The target was phosphoheptose isomerase from Gammaproteobacteria.

Target sequence: MTDEHYDRTAASFHRRIETIANAVDSMAPGLAAATSLLAQAILDDRKVLVCACGRDATLGAHVAATLRTPLESGPPLPAIALCSDSAEGDTQLWRDLRTLSRDGDILLCIDSSSGAAIAQKFIQFAGTRNLVTVAMSENLEVNGGSCIEIHTADADQRSELALMASHCLREHLKQLLVGE

Starting minibinder sequence: MTADEALLAAIESVRAAGNELTAEELDFVRRLVRRLKRSGQDEPDYIRRVVRDRLLQSVAERARRQ

In silico complex, binder last:
Amino acid sequence: MTDEHYDRTAASFHRRIETIANAVDSMAPGLAAATSLLAQAILDDRKVLVCACGRDATLGAHVAATLRTPLESGPPLPAIALCSDSAEGDTQLWRDLRTLSRDGDILLCIDSSSGAAIAQKFIQFAGTRNLVTVAMSENLEVNGGSCIEIHTADADQRSELALMASHCLREHLKQLLVGE
Amino acid sequence: MTADEALLAAIESVRAAGNELTAEELDFVRRLVRRLKRSGQDEPDYIRRVVRDRLLQSVAERARRQ
Repeated sequence: MTDEHYDRTAASFHRRIETIANAVDSMAPGLAAATSLLAQAILDDRKVLVCACGRDATLGAHVAATLRTPLESGPPLPAIALCSDSAEGDTQLWRDLRTLSRDGDILLCIDSSSGAAIAQKFIQFAGTRNLVTVAMSENLEVNGGSCIEIHTADADQRSELALMASHCLREHLKQLLVGE
Repeated sequence: MTADEALLAAIESVRAAGNELTAEELDFVRRLVRRLKRSGQDEPDYIRRVVRDRLLQSVAERARRQ
């Protein structure tokens, strides 16, 4: 009899349903602002530098690929993943970020950690280069950019919400640019 | 027909329907078409539809905001 195993599975999914339902109010304003910023970057021939460290590194690579793969008729975003398994970013990540970033590019950072320490470092870097920052993290003040604010204690669920946000962002970009 | 001709046809179609278009709206669709041409998404019927729909949406948004 697997009734206890089924119940544990159902409870796990139920918690995620509640988290997703509760996330809309905190994420929606940042998603709207990020959509506008990314659309402007596309039209200005700028690129997106997707930056993520530690456990977020694999997610960062996925998000960059998601943005390069438009839904149907939308234009692809020129997105590049600059990610490191090092929690602080290795020397190569920071060198690539310095080499590849150009004035007006978007720095899209993903930081699922409590305190958002690495996202704050990316925001500081963006300020030295006149980059526009979009952060997927706990609430941070992002001057001239956007924070897609993620409110949950569970690190796995923070990563899941960031992934959903990236898909949502792609949908919004398509609708804003080509109207479907 | 070319993508540029489709862009102009869509603009004129929206104007013919009685809509006045701003310089910002025209710049937006010109830049959008340039981007679409670069990515190979330049079929004239597609360009006409996208430009027309984008401009009509912009006009509706302006009417709501005043």

All structures and binding effects described here were computed, and none was measured.

## Step 1: Arg49Ile

The mutation evaluated was Arg49Ile, and the resulting design was predicted to bind more loosely than the starting one. It replaced a charged side chain in binder helix 3 with a hydrophobic one. Neither design could be placed reliably on the target, so contacts offered no explanation. The mutation was dropped.

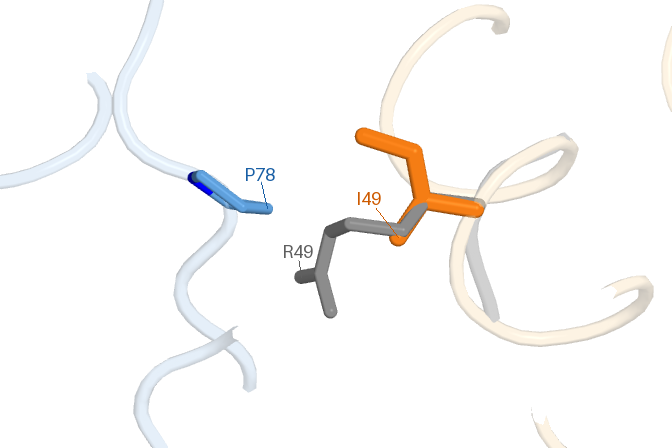
Arg49Ile near target Pro78, with the old binder overlaid on the new pose, the old side chain in gray, the new one in orange and the target in blue. Throughout, dashed lines are the polar contacts of just the one model drawn; some don't hold up in repeat predictions, and the text doesn't count them.

## Step 2: Leu36Met

Introducing Leu36Met into binder helix 2 lowered the predicted affinity relative to the starting design. Methionine is more flexible than leucine, but the binding mode remained uncertain and the loss could not be traced to an interaction. Leu36 was kept.

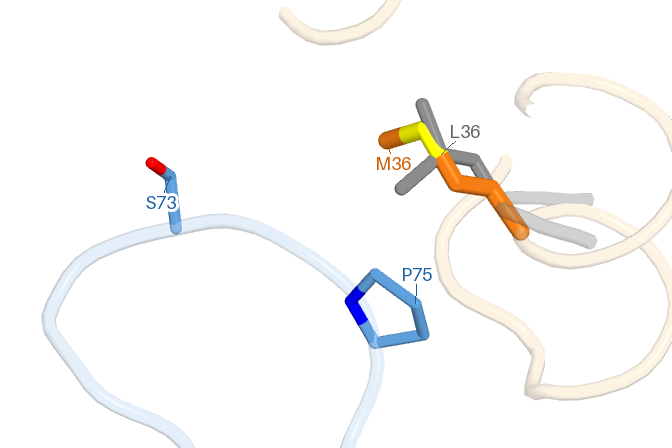
Leu36Met with target Ser73 and Pro75.

## Step 3: Arg35Asp

When the binder carried Arg35Asp, its computed affinity fell below that of the starting design. This charge reversal in helix 2 again gave no dependable model of the complex to interpret, and it was discarded.

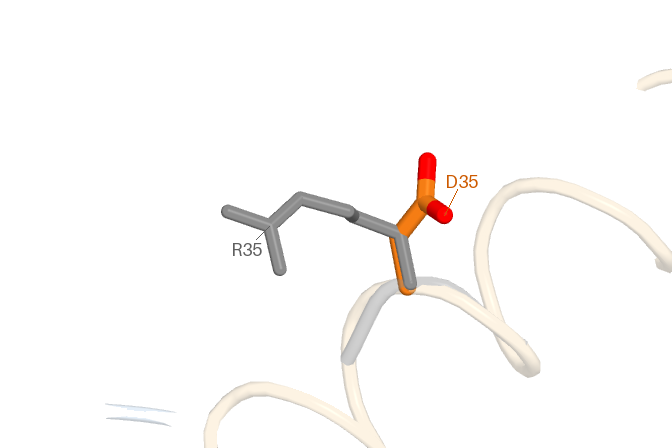
Arg35Asp, with the old binder overlaid on the new pose and no target residue near enough to be drawn.

## Step 4: Arg35Trp

The Arg35Trp mutation greatly enhanced predicted affinity over the starting design. The binder now adopted a well-defined position, with Trp35 resting against target Ile42, Leu43, Pro75, Leu77 and Leu177. These residues formed a nonpolar patch where helices met a loop. The broad indole ring probably anchored the binder by covering this surface, which would poorly suit a charged arginine or aspartate. This variant became the best design so far.

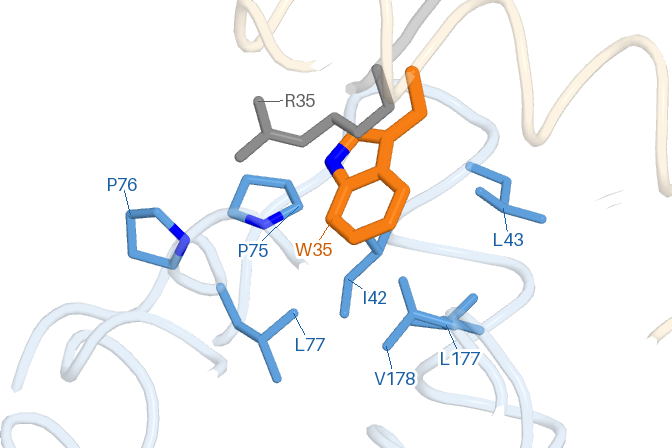
Arg35Trp with target Ile42, Leu43, Pro75, Pro76, Leu77, Leu177 and Val178.

## Step 5: Gln41Phe

After Gln41Phe, binding was predicted to improve on the best design so far. In a binder loop, Gln41 had lain against target Pro75, whereas Phe41 covered both Gly74 and Pro75. Aromatic rings pack well on proline and on the exposed backbone of glycine, which may explain the gain. Elsewhere, binder Arg31 gained a hydrogen bond to the backbone of target Gln40, and binder Gln57 lost its hydrogen bond to target Gln175. Phe41 was carried forward with Trp35.

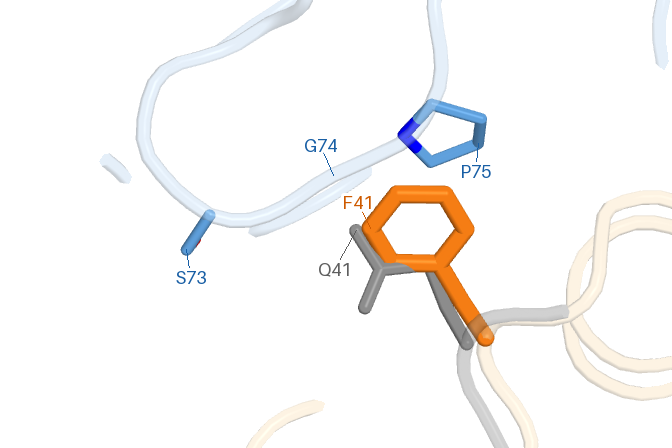
Gln41Phe with target Ser73, Gly74 and Pro75.

## Step 6: Phe28Ala

Phe28Ala was evaluated next, and the variant was modelled as a far looser binder than the best design so far. From binder helix 2, Phe28 had packed against target Leu43 and Leu176, while alanine made no lasting contact.

The surrounding interface also shifted. Binder Leu32 moved from target Leu177 to Leu43, binder Trp35 lost target Leu43, and binder Arg31 lost its bond to the target Gln40 backbone. Binder Arg49 gained a salt bridge to target Glu180, and binder Val50 settled against target Val178, but these apparently could not make up for the lost aromatic packing. Phe28 was retained.

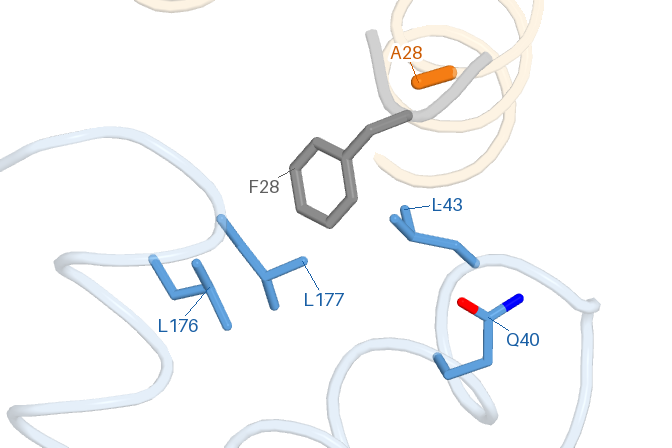
Phe28Ala with target Gln40, Leu43, Leu176 and Leu177.

## Step 7: Trp35Gly

Introducing Trp35Gly sharply lowered the expected affinity compared with the best design so far. Without the ring that had covered the target's nonpolar patch, the binder could no longer be positioned reliably. Loss of this anchor was the likely cause, although glycine may also have destabilized helix 2. The mutation was rejected.

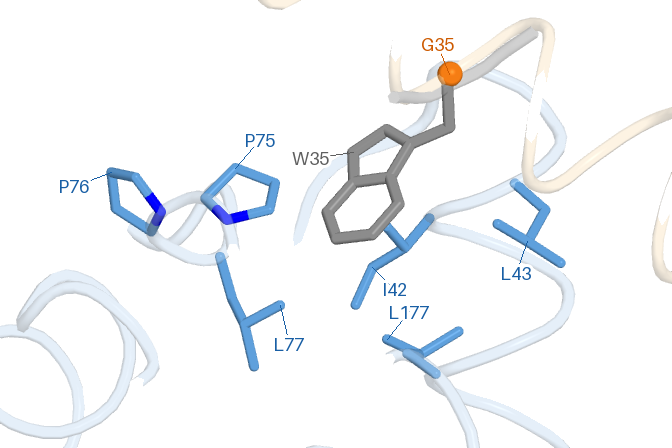
Trp35Gly overlaid on the earlier design's pose, with target Ile42, Leu43, Pro75, Pro76, Leu77 and Leu177.

## Step 8: Val33Phe

With Val33Phe in the binder, predicted affinity held at about the level of the best design so far. Neither side chain at this helix 2 position consistently touched the target. Binder Arg31 and Arg34 lost their hydrogen bonds to the backbones of target Gln40 and Leu43, respectively, which suggested that those bonds contributed little. The mutation was not adopted.

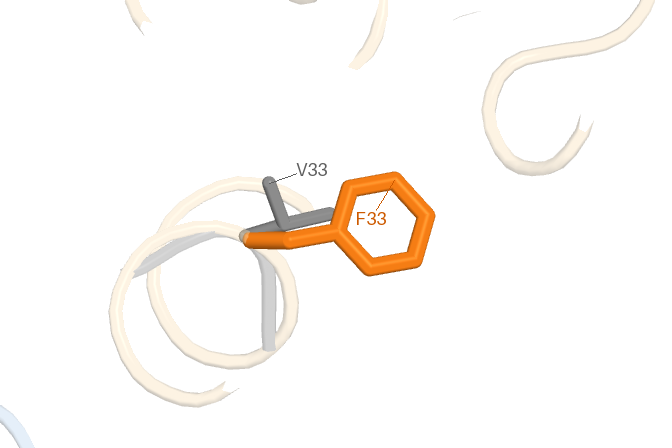
Val33Phe, with no target residue near enough to be drawn.

## Step 9: Trp35Ile

The Trp35Ile mutation greatly reduced computed affinity relative to the best design so far. The tryptophan's packing gave way to an uncertain binding mode. Isoleucine is hydrophobic, but its short, branched side chain probably could not span the patch between target Leu43, Pro75 and Leu177. Trp35 stayed in the binder.

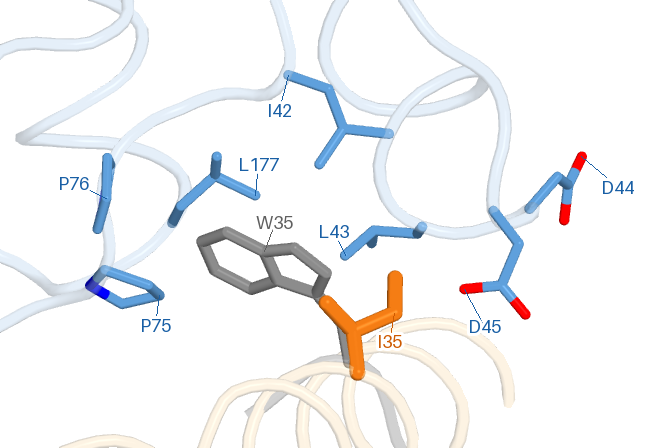
Trp35Ile overlaid on the earlier design's pose, with target Ile42, Leu43, Asp44, Asp45, Pro75, Pro76 and Leu177.

## Step 10: Val14Phe

After Val14Phe, predicted binding was essentially unchanged from the best design so far. This position in binder helix 1 made no persistent target contact with either side chain, so the added bulk presumably had nothing to engage. A hydrogen bond appeared between binder Arg49 and target Ser73 without evident benefit. The binder kept Val14.

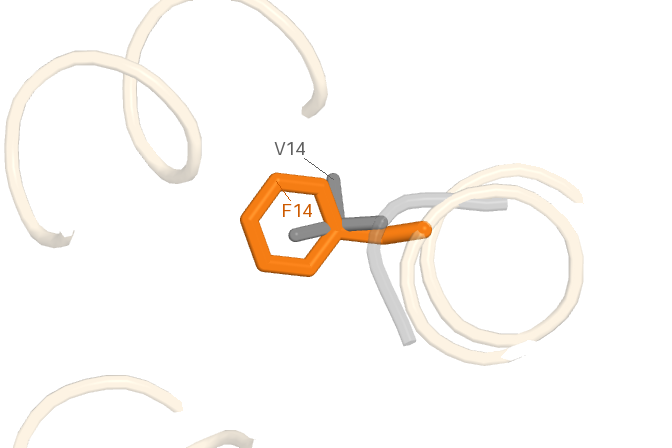
Val14Phe, with no target residue close enough to appear.

## Step 11: Arg31Glu and Arg54Asn

Arg31Glu and Arg54Asn were evaluated together, and the resulting design was predicted to bind far more loosely than the best design so far. In binder helix 2, Arg31 had formed hydrogen bonds to the side chain and backbone of target Gln40, lain against Leu43 and made a salt bridge with Asp44. In binder helix 3, Arg54 had only grazed target Gln175 and Leu176.

The double mutant had no reliable placement. A glutamate facing target Asp44 plausibly turned attraction into repulsion, but neither mutation was tested alone, so the loss could not be assigned to either. Both were dropped.

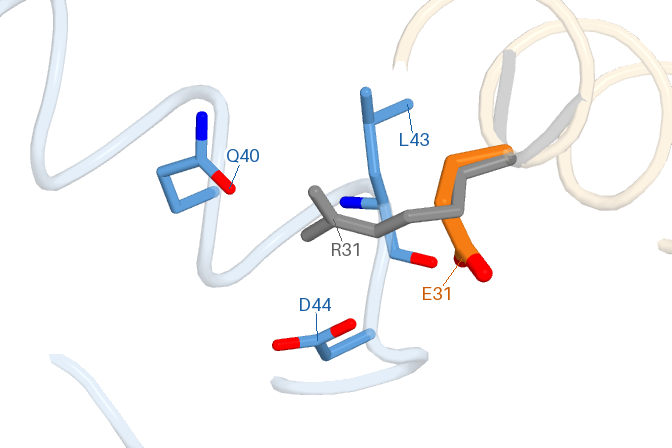
Arg31Glu overlaid on the earlier design's pose, with target Gln40, Leu43 and Asp44.

## Step 12: Trp35Met

Introducing Trp35Met lowered modelled affinity far below that of the best design so far. Methionine still reached target Leu43 and Pro75, but not Ile42, Leu77 or Leu177. Binder Arg31 and Arg34 also lost their hydrogen bonds to the target backbone. Because those bonds had seemed dispensable in step 8, incomplete coverage of the patch by the slender side chain was the likelier cause. Tryptophan was retained.

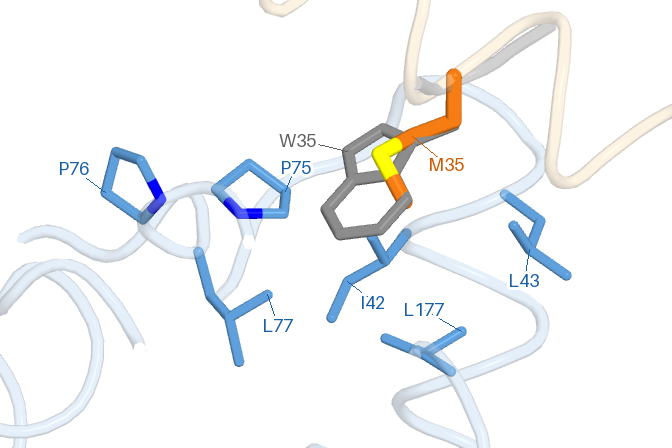
Trp35Met with target Ile42, Leu43, Pro75, Pro76, Leu77 and Leu177.

## Step 13: Val50Trp

When the binder carried Val50Trp, its predicted affinity fell steeply from that of the best design so far. Val50, in binder helix 3, had only brushed target Leu177 and Val178. The tryptophan packed against both and against Gly179, and formed a hydrogen bond to the Leu177 backbone. Binder Trp35 also gained contact with target Val178.

These added contacts did not explain the result. The large ring may have strained the fit at a site better suited to a compact residue. The mutation was discarded.

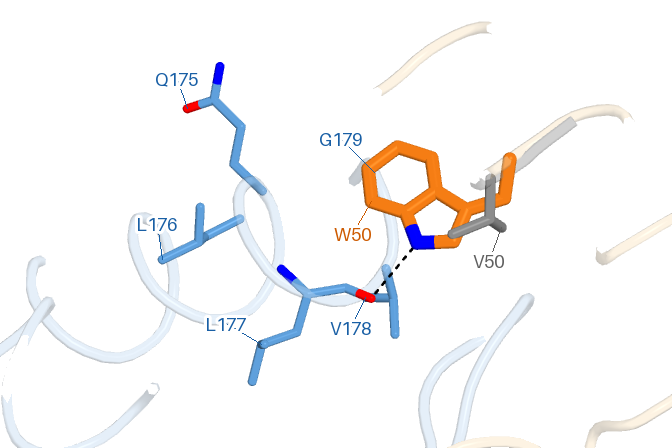
Val50Trp with target Gln175, Leu176, Leu177, Val178 and Gly179.

## Step 14: Arg38Leu

The Arg38Leu mutation reduced expected affinity compared with the best design so far. Arg38, in binder helix 2, had rested against target Asp45 and formed a salt bridge with it, whereas leucine scarcely reached that residue. Removing the aspartate's charged partner probably accounted for the decline. The binder kept Arg38.

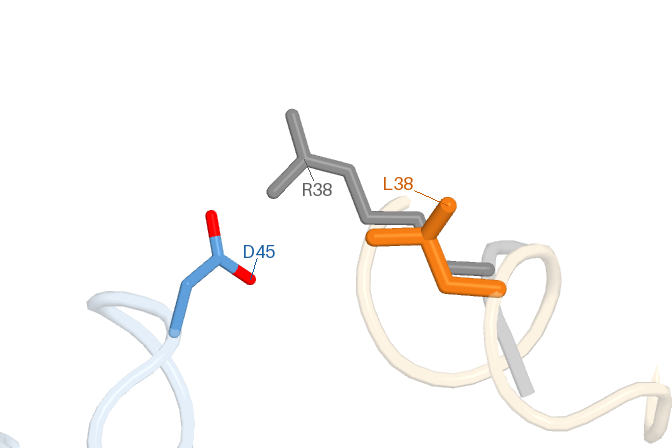
Arg38Leu with target Asp45.

## Step 15: Asp53Ser and Gln57Arg

After Asp53Ser and Gln57Arg, both in binder helix 3, computed binding improved over the best design so far. Asp53 had made no stable target contact, whereas Ser53 formed a hydrogen bond to the backbone of target Gly179. Binder Gln57 had only skimmed target Gln175, whereas Arg57 formed hydrogen bonds to the backbones of target Gln175 and Gly179 and lay against the latter. Binder Val50 also closed onto target Val178.

Serine and arginine can donate hydrogen bonds to the carbonyls exposed at a helix end, and the more positive charge may have suited nearby target Glu180. The separate contributions were unresolved, and both mutations were kept.

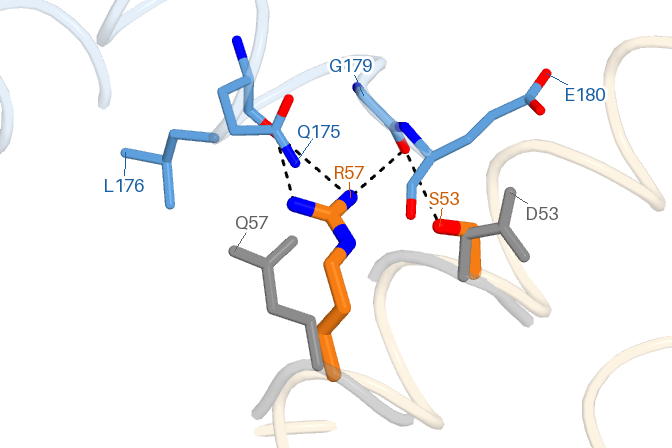
Asp53Ser and Gln57Arg with target Gln175, Leu176, Gly179 and Glu180.

## Final design and target preferences

The best design overall carried Arg35Trp, Gln41Phe, Asp53Ser and Gln57Arg. It had a confidently modelled interface and was predicted to bind far more tightly than the starting design.

Final sequence: MTADEALLAAIESVRAAGNELTAEELDFVRRLVRWLKRSGFDEPDYIRRVVRSRLLRSVAERARRQ

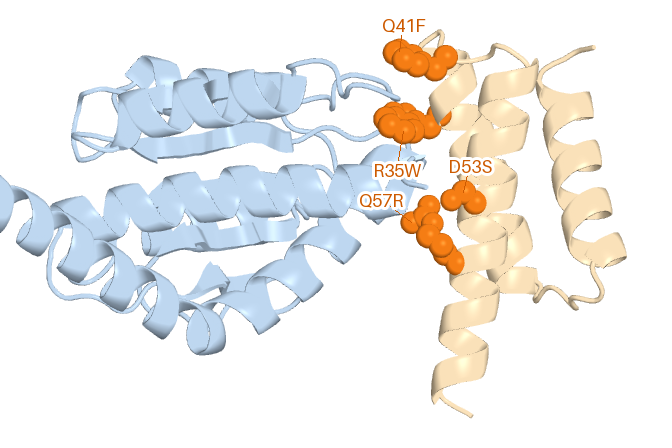
The final complex, with the target in pale blue, the binder in pale orange and the side chains that differ from the start as orange spheres.

The predictions favored an aromatic core built on binder Trp35, covering target Ile42, Leu43, Pro75, Leu77 and Leu177. It was flanked by binder Phe28 against target Leu43 and Leu176, and by binder Phe41 against target Gly74 and Pro75.

Around this core, they favored positive charges and hydrogen-bond donors, most clearly binder Arg38 opposite target Asp45. Support for binder Arg31 opposite target Asp44, and for binder Ser53 and Arg57 along the target backbone at Gln175 and Gly179, came only from paired mutations.

They disfavored smaller or charged residues at binder position 35, alanine at 28, leucine at 38, tryptophan in place of the compact Val50, and Arg31Glu combined with Arg54Asn. Phenylalanine at binder position 14 or 33, out of steady contact with the target, brought no predicted gain.